A minibinder against a Paenibacillus LytR/AlgR family response regulator

The binder covered a surface near the C-terminal end of this Paenibacillus transcription factor sequence, made up of two helices, the strand between them and a trailing loop. Exposed hydrophobic side chains lay there among several arginines. Every structure and binding effect described here was computed, and none was measured.

Target: MLKIYLLDCDEDHMRRMKDIFGHMPETQVVGCSSNPKIALNEVEALKPDAVFLDIELEGISGLDMSDIIRAKCAAEIVFVTASRHYALHAFEKQAVDYILKPLTADRLLRTIGLLDKRSSLPESRLL

Starting binder: MLSAREVRRRLFEMRQAAQEELEAIMARRDNGEISDEEADDRIVERADRYFDEVLEVLEQLEQ

Backbone model:
Amino acid sequence: MLKIYLLDCDEDHMRRMKDIFGHMPETQVVGCSSNPKIALNEVEALKPDAVFLDIELEGISGLDMSDIIRAKCAAEIVFVTASRHYALHAFEKQAVDYILKPLTADRLLRTIGLLDKRSSLPESRLL
Amino acid sequence: MLSAREVRRRLFEMRQAAQEELEAIMARRDNGEISDEEADDRIVERADRYFDEVLEVLEQLEQ
């Protein structure tokens, strides 16, 4: 059971993500927020396996937010964003995946496979 | 099937190869050979292929 946290300011896309994950029995959305400060507190408390976050957040870049999350917990980072512009930066941040909006169930299958299989390799951040 | 050590080695090599290819795309953009938008598209496409390759290698991990 993969515990998922969602951080995204786009309400329509947040509903889409919840619906897609809700049809995937191997996953559980344990929390979500549109506010980076709230998300950080919740991620620390909930200890999700992965955080799916947009890069274009209010007040802070998701790229910087990913650094802050990783400093505080072991969650893997998956970027889900409308922009193609940040793909190199996301690669350099060693994110598990970089997903262009809109999220689809088929596209998510690779990401879930990466998250599941990476947990089988001890003591390594893989990219 | 591959050992964990072999998987880590192949993932390291694959990441280095992807990094070099991404840097080559950036160099072409910086030289004006391709637009910013075309470079972004090529970077997304190459990174996406890297993630596919990573999954394929991880699926070979010995139990």
């Amino acid at each position: 059971m993969l515990k998922i946290y969602l951080l995204d300011c786009d309400e329509d896309h947040m509903r889409r993500m919840k619906d897609i994950f809700g049809h995937m029995p191997e996953t559980q959305v344990v929390g979500c927020s549109s506010n980076p400060k709230i998300a950080l507190n919740e991620v620390e408390a909930l200890k999700p396996d992965a955080v799916f976050l947009d890069i274009e957040l209010e007040g802070i870049s998701g790229l910087d937010m990913s650094d802050i999350i990783r400093a505080k917990c072991a969650a893997e980072i998956v970027f889900v964003t409308a922009s193609r512009h940040y793909a190199l930066h996301a690669f350099e941040k060693q994110a598990v995946d970089y997903i262009l909006k809109p999220l689809t169930a088929d596209r998510l299958l690779r990401t879930i496979g990466l998250l599941d299989k990476r947990s089988s390799l001890p003591e390594s951040r893989l990219l | 099937m591959l050992s964990a050590r072999e998987v880590r080695r192949r993932l390291f090599e694959m990441r280095q190869a992807a990094q070099e290819e991404l840097e080559a795309i950036m160099a072409r953009r910086d030289n004006g050979e391709i637009s910013d938008e075309e470079a972004d598209d090529r970077i997304v496409e190459r990174a996406d292929r890297y993630f596919d390759e990573v999954l394929e290698v991880l699926e070979q991990l010995e139990q």

The 63-residue binder met the target with two helices. Each step mutated the running best and was compared with it. Residues numbered 84 and above belong to the target, and all others to the binder.

The first step combined F51L, E59N and L61F. F51, on helix 2, had rested against V96, D97, R110 and L114, E59 had grazed K117, and L61 had touched S120 and L121. The likely effect was binding that was neither stronger nor weaker, and the starting design stayed. L51 kept only D97 and L114, and F61 only L121, so those contacts shrank at no evident cost.

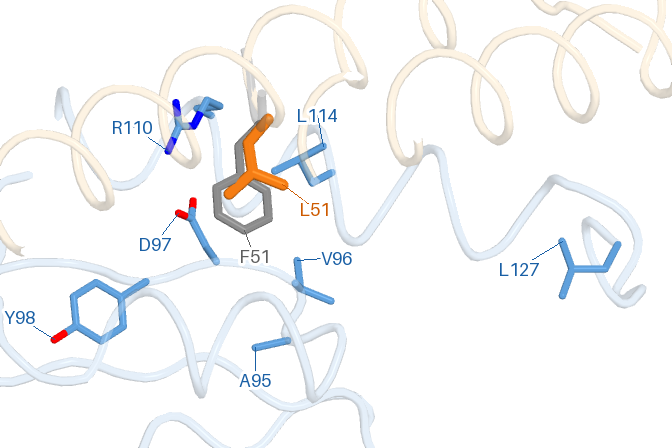
F51L beside target V96, D97, R110 and L114, with the old side chain gray, the new one orange and target residues blue. Only one of the repeated predictions is pictured each time, with dashes for its possible hydrogen bonds; the text follows the consensus of the predictions, so the two can differ.

Next came A4V and L58F. A4, on helix 1, had barely reached L121, while L58, on helix 2, had leaned on K117. The predicted verdict was an impaired binder. V4 met L121 and F58 added R118 and L121, but L61 lost S120. Extra bulk may have crowded this end of the interface.

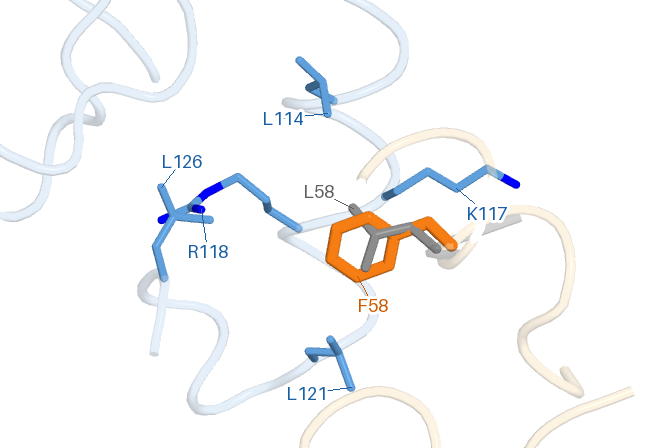
L58F beside target K117, R118 and L121.

Q19Y, I43L and E59A followed. Q19 had lain against F91, I43 against A87 and L88, and E59 just within reach of K117. Modelled affinity fell. Y19 added L88 and a hydrogen bond to E92, but L43 hardly touched A87, and V44 shifted from A87 to L100. Looser packing around A87 may have outweighed the new bond.

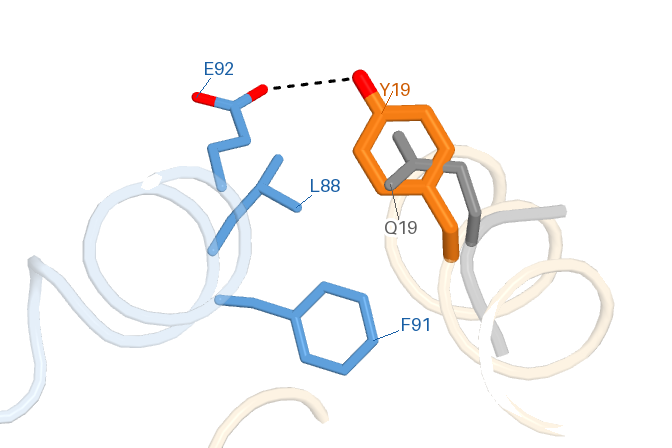
Q19Y beside target L88, F91 and E92.

R15I was paired with V44T. R15, on helix 1, had touched F91 and L127 and hydrogen-bonded to the F91 backbone, while V44, on helix 2, had sat against R84 and A87. The pair left a much weaker predicted binder, which could not be placed reliably on the target. Isoleucine cannot make that hydrogen bond and threonine adds polarity to a packed site, so either could have contributed.

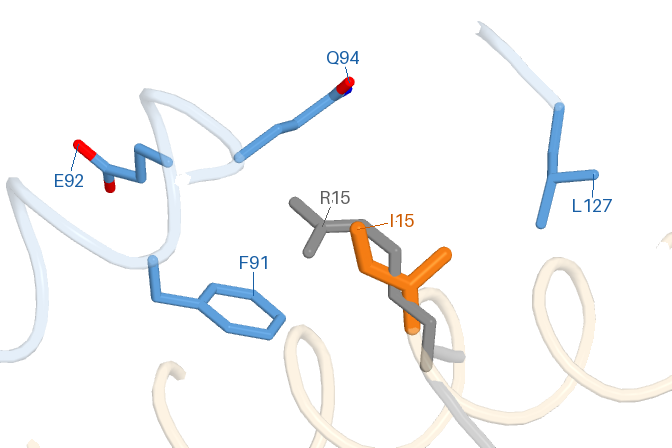
R15I beside target F91, Q94 and L127.

The next step made R15H, M26L and D41E. Besides R15's hold on F91 and L127, this involved M26's contact with L88 and D41's salt bridge to R84. Computed affinity decreased. H15 kept its packing without the hydrogen bond, L26 still met L88, and E41 only brushed R84. D40 also lost packing against H85, so a weakened polar edge was one possible cause.

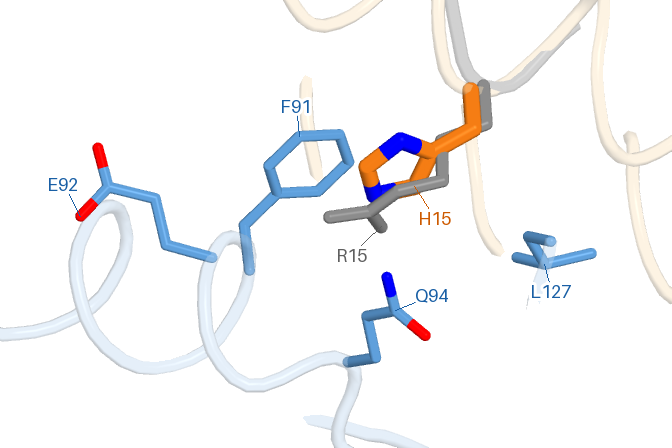
R15H beside target F91 and L127.

V44K was tried alone, replacing the valine against R84 and A87. Much of the predicted affinity was lost, and no dependable bound arrangement emerged. A long, positively charged lysine probably fitted poorly in a close-packed site beside an arginine.

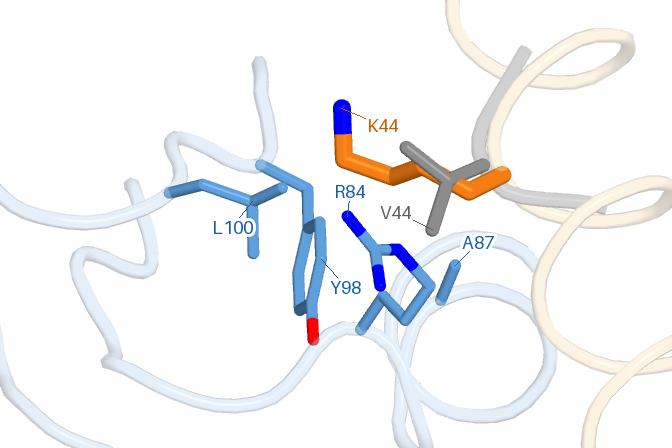
V44K beside target R84, A87, Y98 and L100.

R8T and R15M came together. R8, on helix 1, had only skimmed L121 and P122, whereas R15 had been anchored at F91 and L127. Binding was expected to get weaker. T8 grazed L121, and M15 made only faint contact with F91, Q94 and L126. Methionine seemed to supply neither arginine's hydrogen bond nor firm packing, though its effect was not isolated.

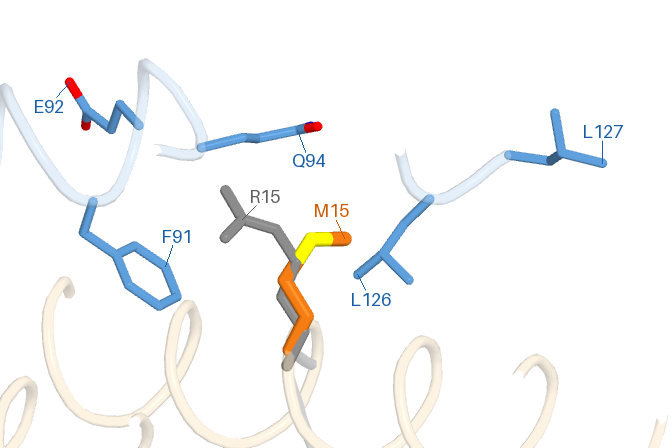
R15M beside target F91, Q94, L126 and L127.

I43Y changed the isoleucine that sat on A87 and L88. The predicted verdict was a severely impaired binder, with no trustworthy placement on the target. The space between the two proteins was probably too tight there for a phenol ring.

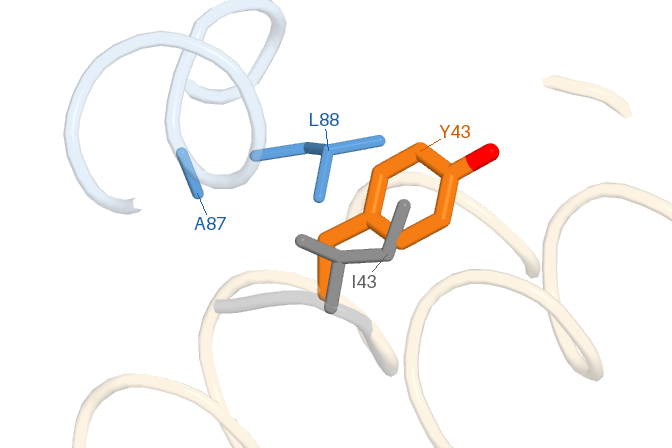
I43Y beside target A87 and L88.

R8Y replaced the arginine that had skimmed L121 and P122. Modelled affinity rose, and this became the running best. Y8 lay against L121, P122 and L127 and hydrogen-bonded to the backbone of P122, E123 and S124, while A4 gained P122. Tyrosine likely suited this loop by offering a ring to its hydrophobic side chains and a hydroxyl to its exposed backbone.

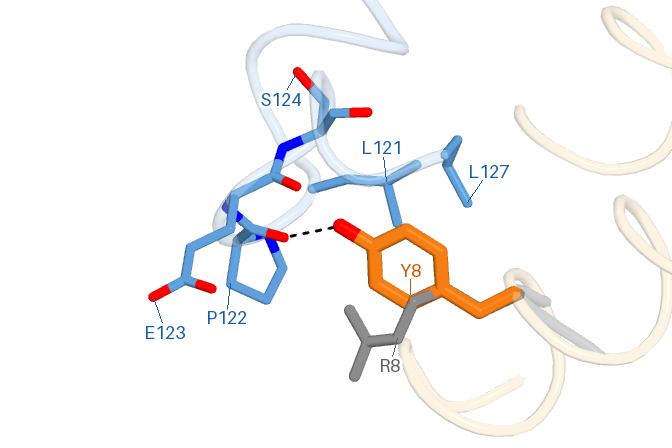
R8Y beside target L121, P122, E123, S124 and L127.

R15F and A39S were then added. R15 now touched F91 and Q94, still with its backbone hydrogen bond, and A39 had no lasting target contact. The pair gave a stronger predicted binder, and both were carried forward. F15 kept F91 and Q94 without the hydrogen bond, Y8 gained packing on E123, and S39 stayed clear of the target. Aromatic packing against F91 was a plausible reason, but neither mutation was tested alone.

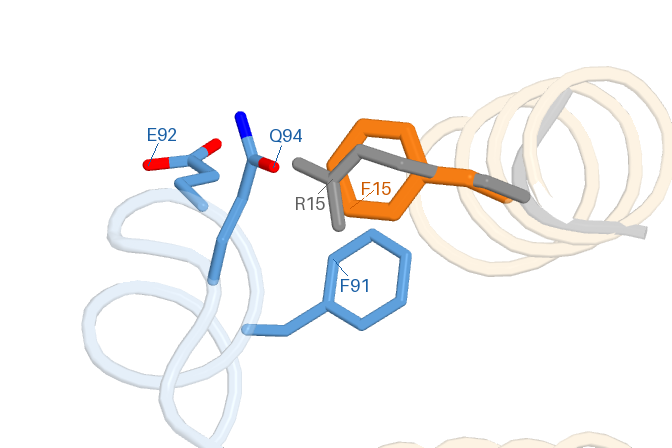
R15F beside target F91 and Q94.

A4G removed the methyl group that had come to rest on P122 and L127. Computed affinity decreased. G4 scarcely reached P122, and Y8 lost its packing on E123 and S124 and its bond to the S124 backbone. Alanine probably helped seat the loop, and glycine may also have loosened the helix.

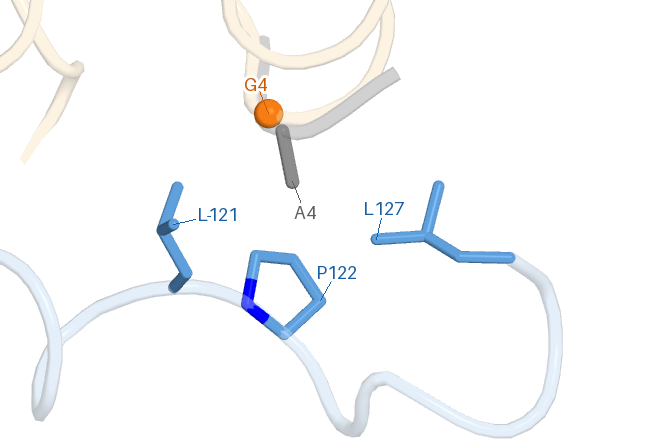
A4G beside target L121, P122 and L127.

M14A and L22F were made together on helix 1. M14 had no persistent target contact, and L22 had lain on L88 and F91. Predicted affinity was neither gained nor lost, so the running best stood. F22 kept the same partners, suggesting room for a ring, while small gains and losses occurred elsewhere.

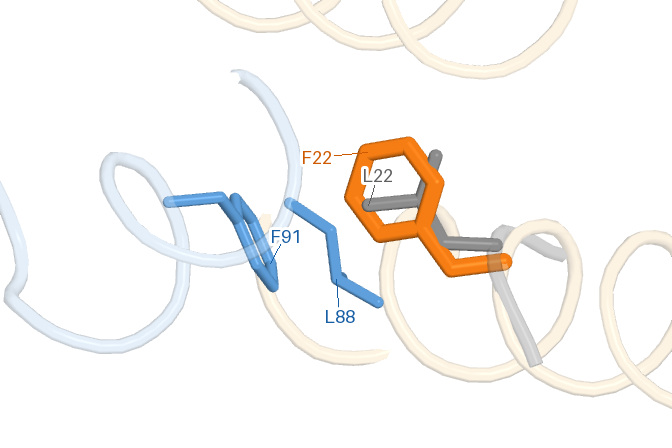
L22F beside target L88 and F91.

L22F was next paired with the reversion F15R. L22 had touched L88 and F91, and F15 had touched F91 and Q94. Binding was expected to be about the same, and neither was kept. Both positions retained their partners, and R15 recovered its hydrogen bond to F91. Arginine thus remained workable, and any advantage of phenylalanine may have depended on its neighbors.

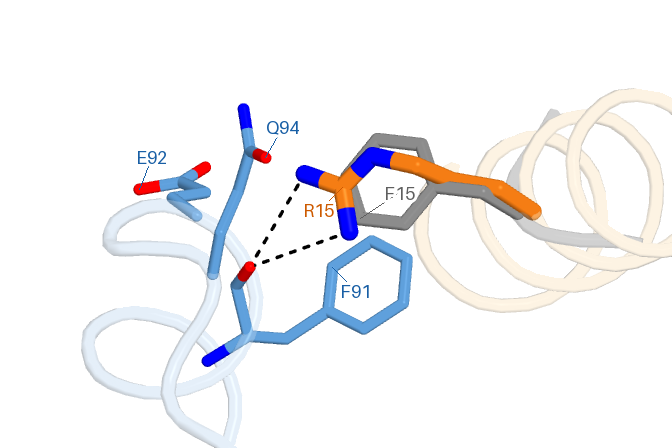
F15R beside target F91 and Q94.

D52N neutralized a helix 2 aspartate that had formed a salt bridge with R110. The predicted verdict was an equivalent binder, and D52 stayed. N52 still touched R110 and hydrogen-bonded to it, although D48 lost its salt bridge to R107. A neutral polar partner apparently sufficed here.

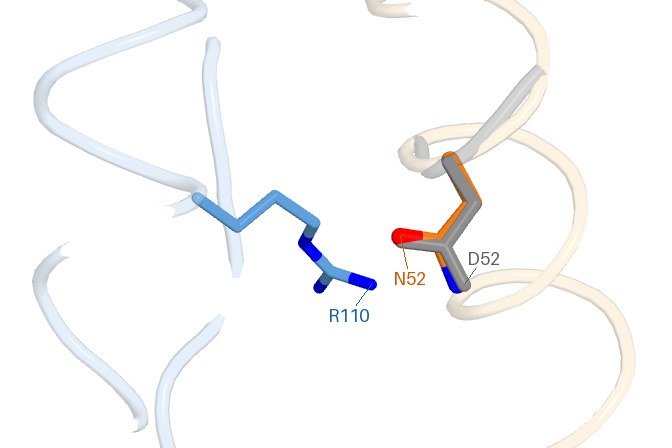
D52N beside target R110.

F15R, M26L and D52N were then combined, altering contacts with F91 and Q94, with L88, and with R110, respectively. Modelled affinity fell. All three positions kept their partners, but A4 lost L127 and Y8 lost packing on E123. The contacts did not clearly explain the drop. M26L had also appeared in an earlier weakened variant, but never alone.

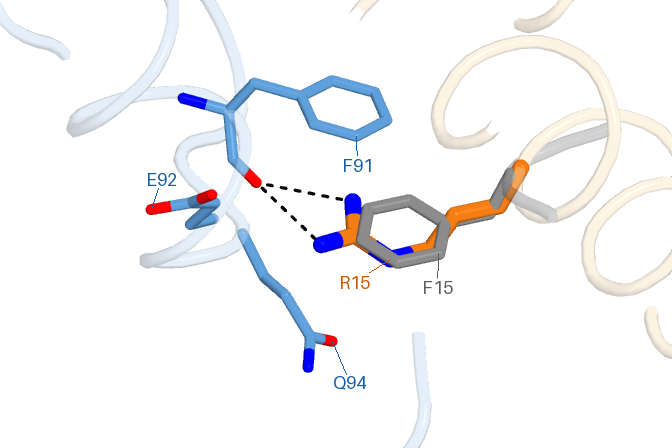
F15R beside target F91, E92 and Q94.

L22F, I43V and A47L were made together. L22 had rested on L88 and F91, I43 on A87 and L88, and A47, on helix 2, had made no steady contact. The result was a stronger predicted binder, and all three were kept. F22 and V43 retained their partners, L47 reached A87, F91 and Y98, and F51 gained A95, though A4 and Y8 lost some loop contacts. Leucine probably filled a hydrophobic gap, but its share could not be separated from the others.

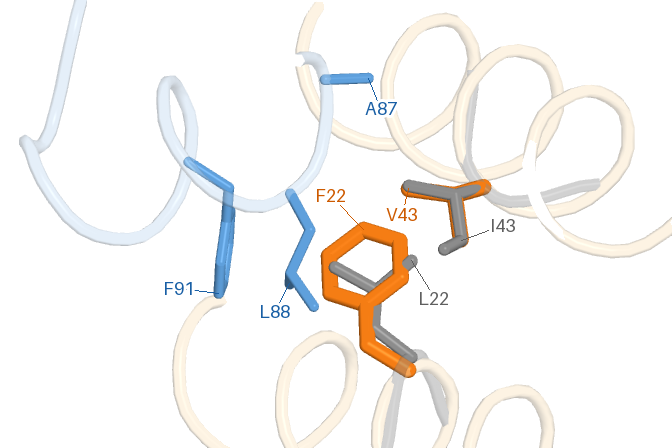
L22F and I43V beside target A87, L88 and F91.

That design, carrying R8Y, R15F, L22F, A39S, I43V and A47L, was the best overall. It was predicted to bind far better than the start, with a confidently modelled interface.

Final binder: MLSAREVYRRLFEMFQAAQEEFEAIMARRDNGEISDEESDDRVVERLDRYFDEVLEVLEQLEQ

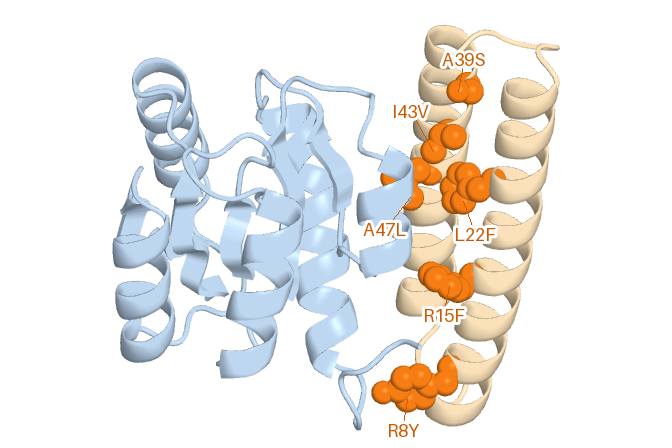
The final complex, with the target pale blue, the binder pale orange and side chains that differ from the start as orange spheres.

The predictions favored hydrophobic cover over the target's A87, L88, F91 and Y98, supplied by phenylalanine at 15 (where arginine also served), leucine or phenylalanine at 22, methionine at 26, leucine at 47 and compact branched residues at 43 and 44. At the trailing loop they favored tyrosine at 8 and alanine at 4. F51, V54, L55 and L58 covered the region around the target's L114 and K117, while D40, D41, D48 and D52 complemented H85, R84 and R110, with asparagine tolerated at 52. The clearest things to avoid were tyrosine at 43, lysine at 44 and glycine at 4. Isoleucine, histidine or methionine at 15, leucine at 26 and added bulk at 4 and 58 also fared poorly, though only in combinations.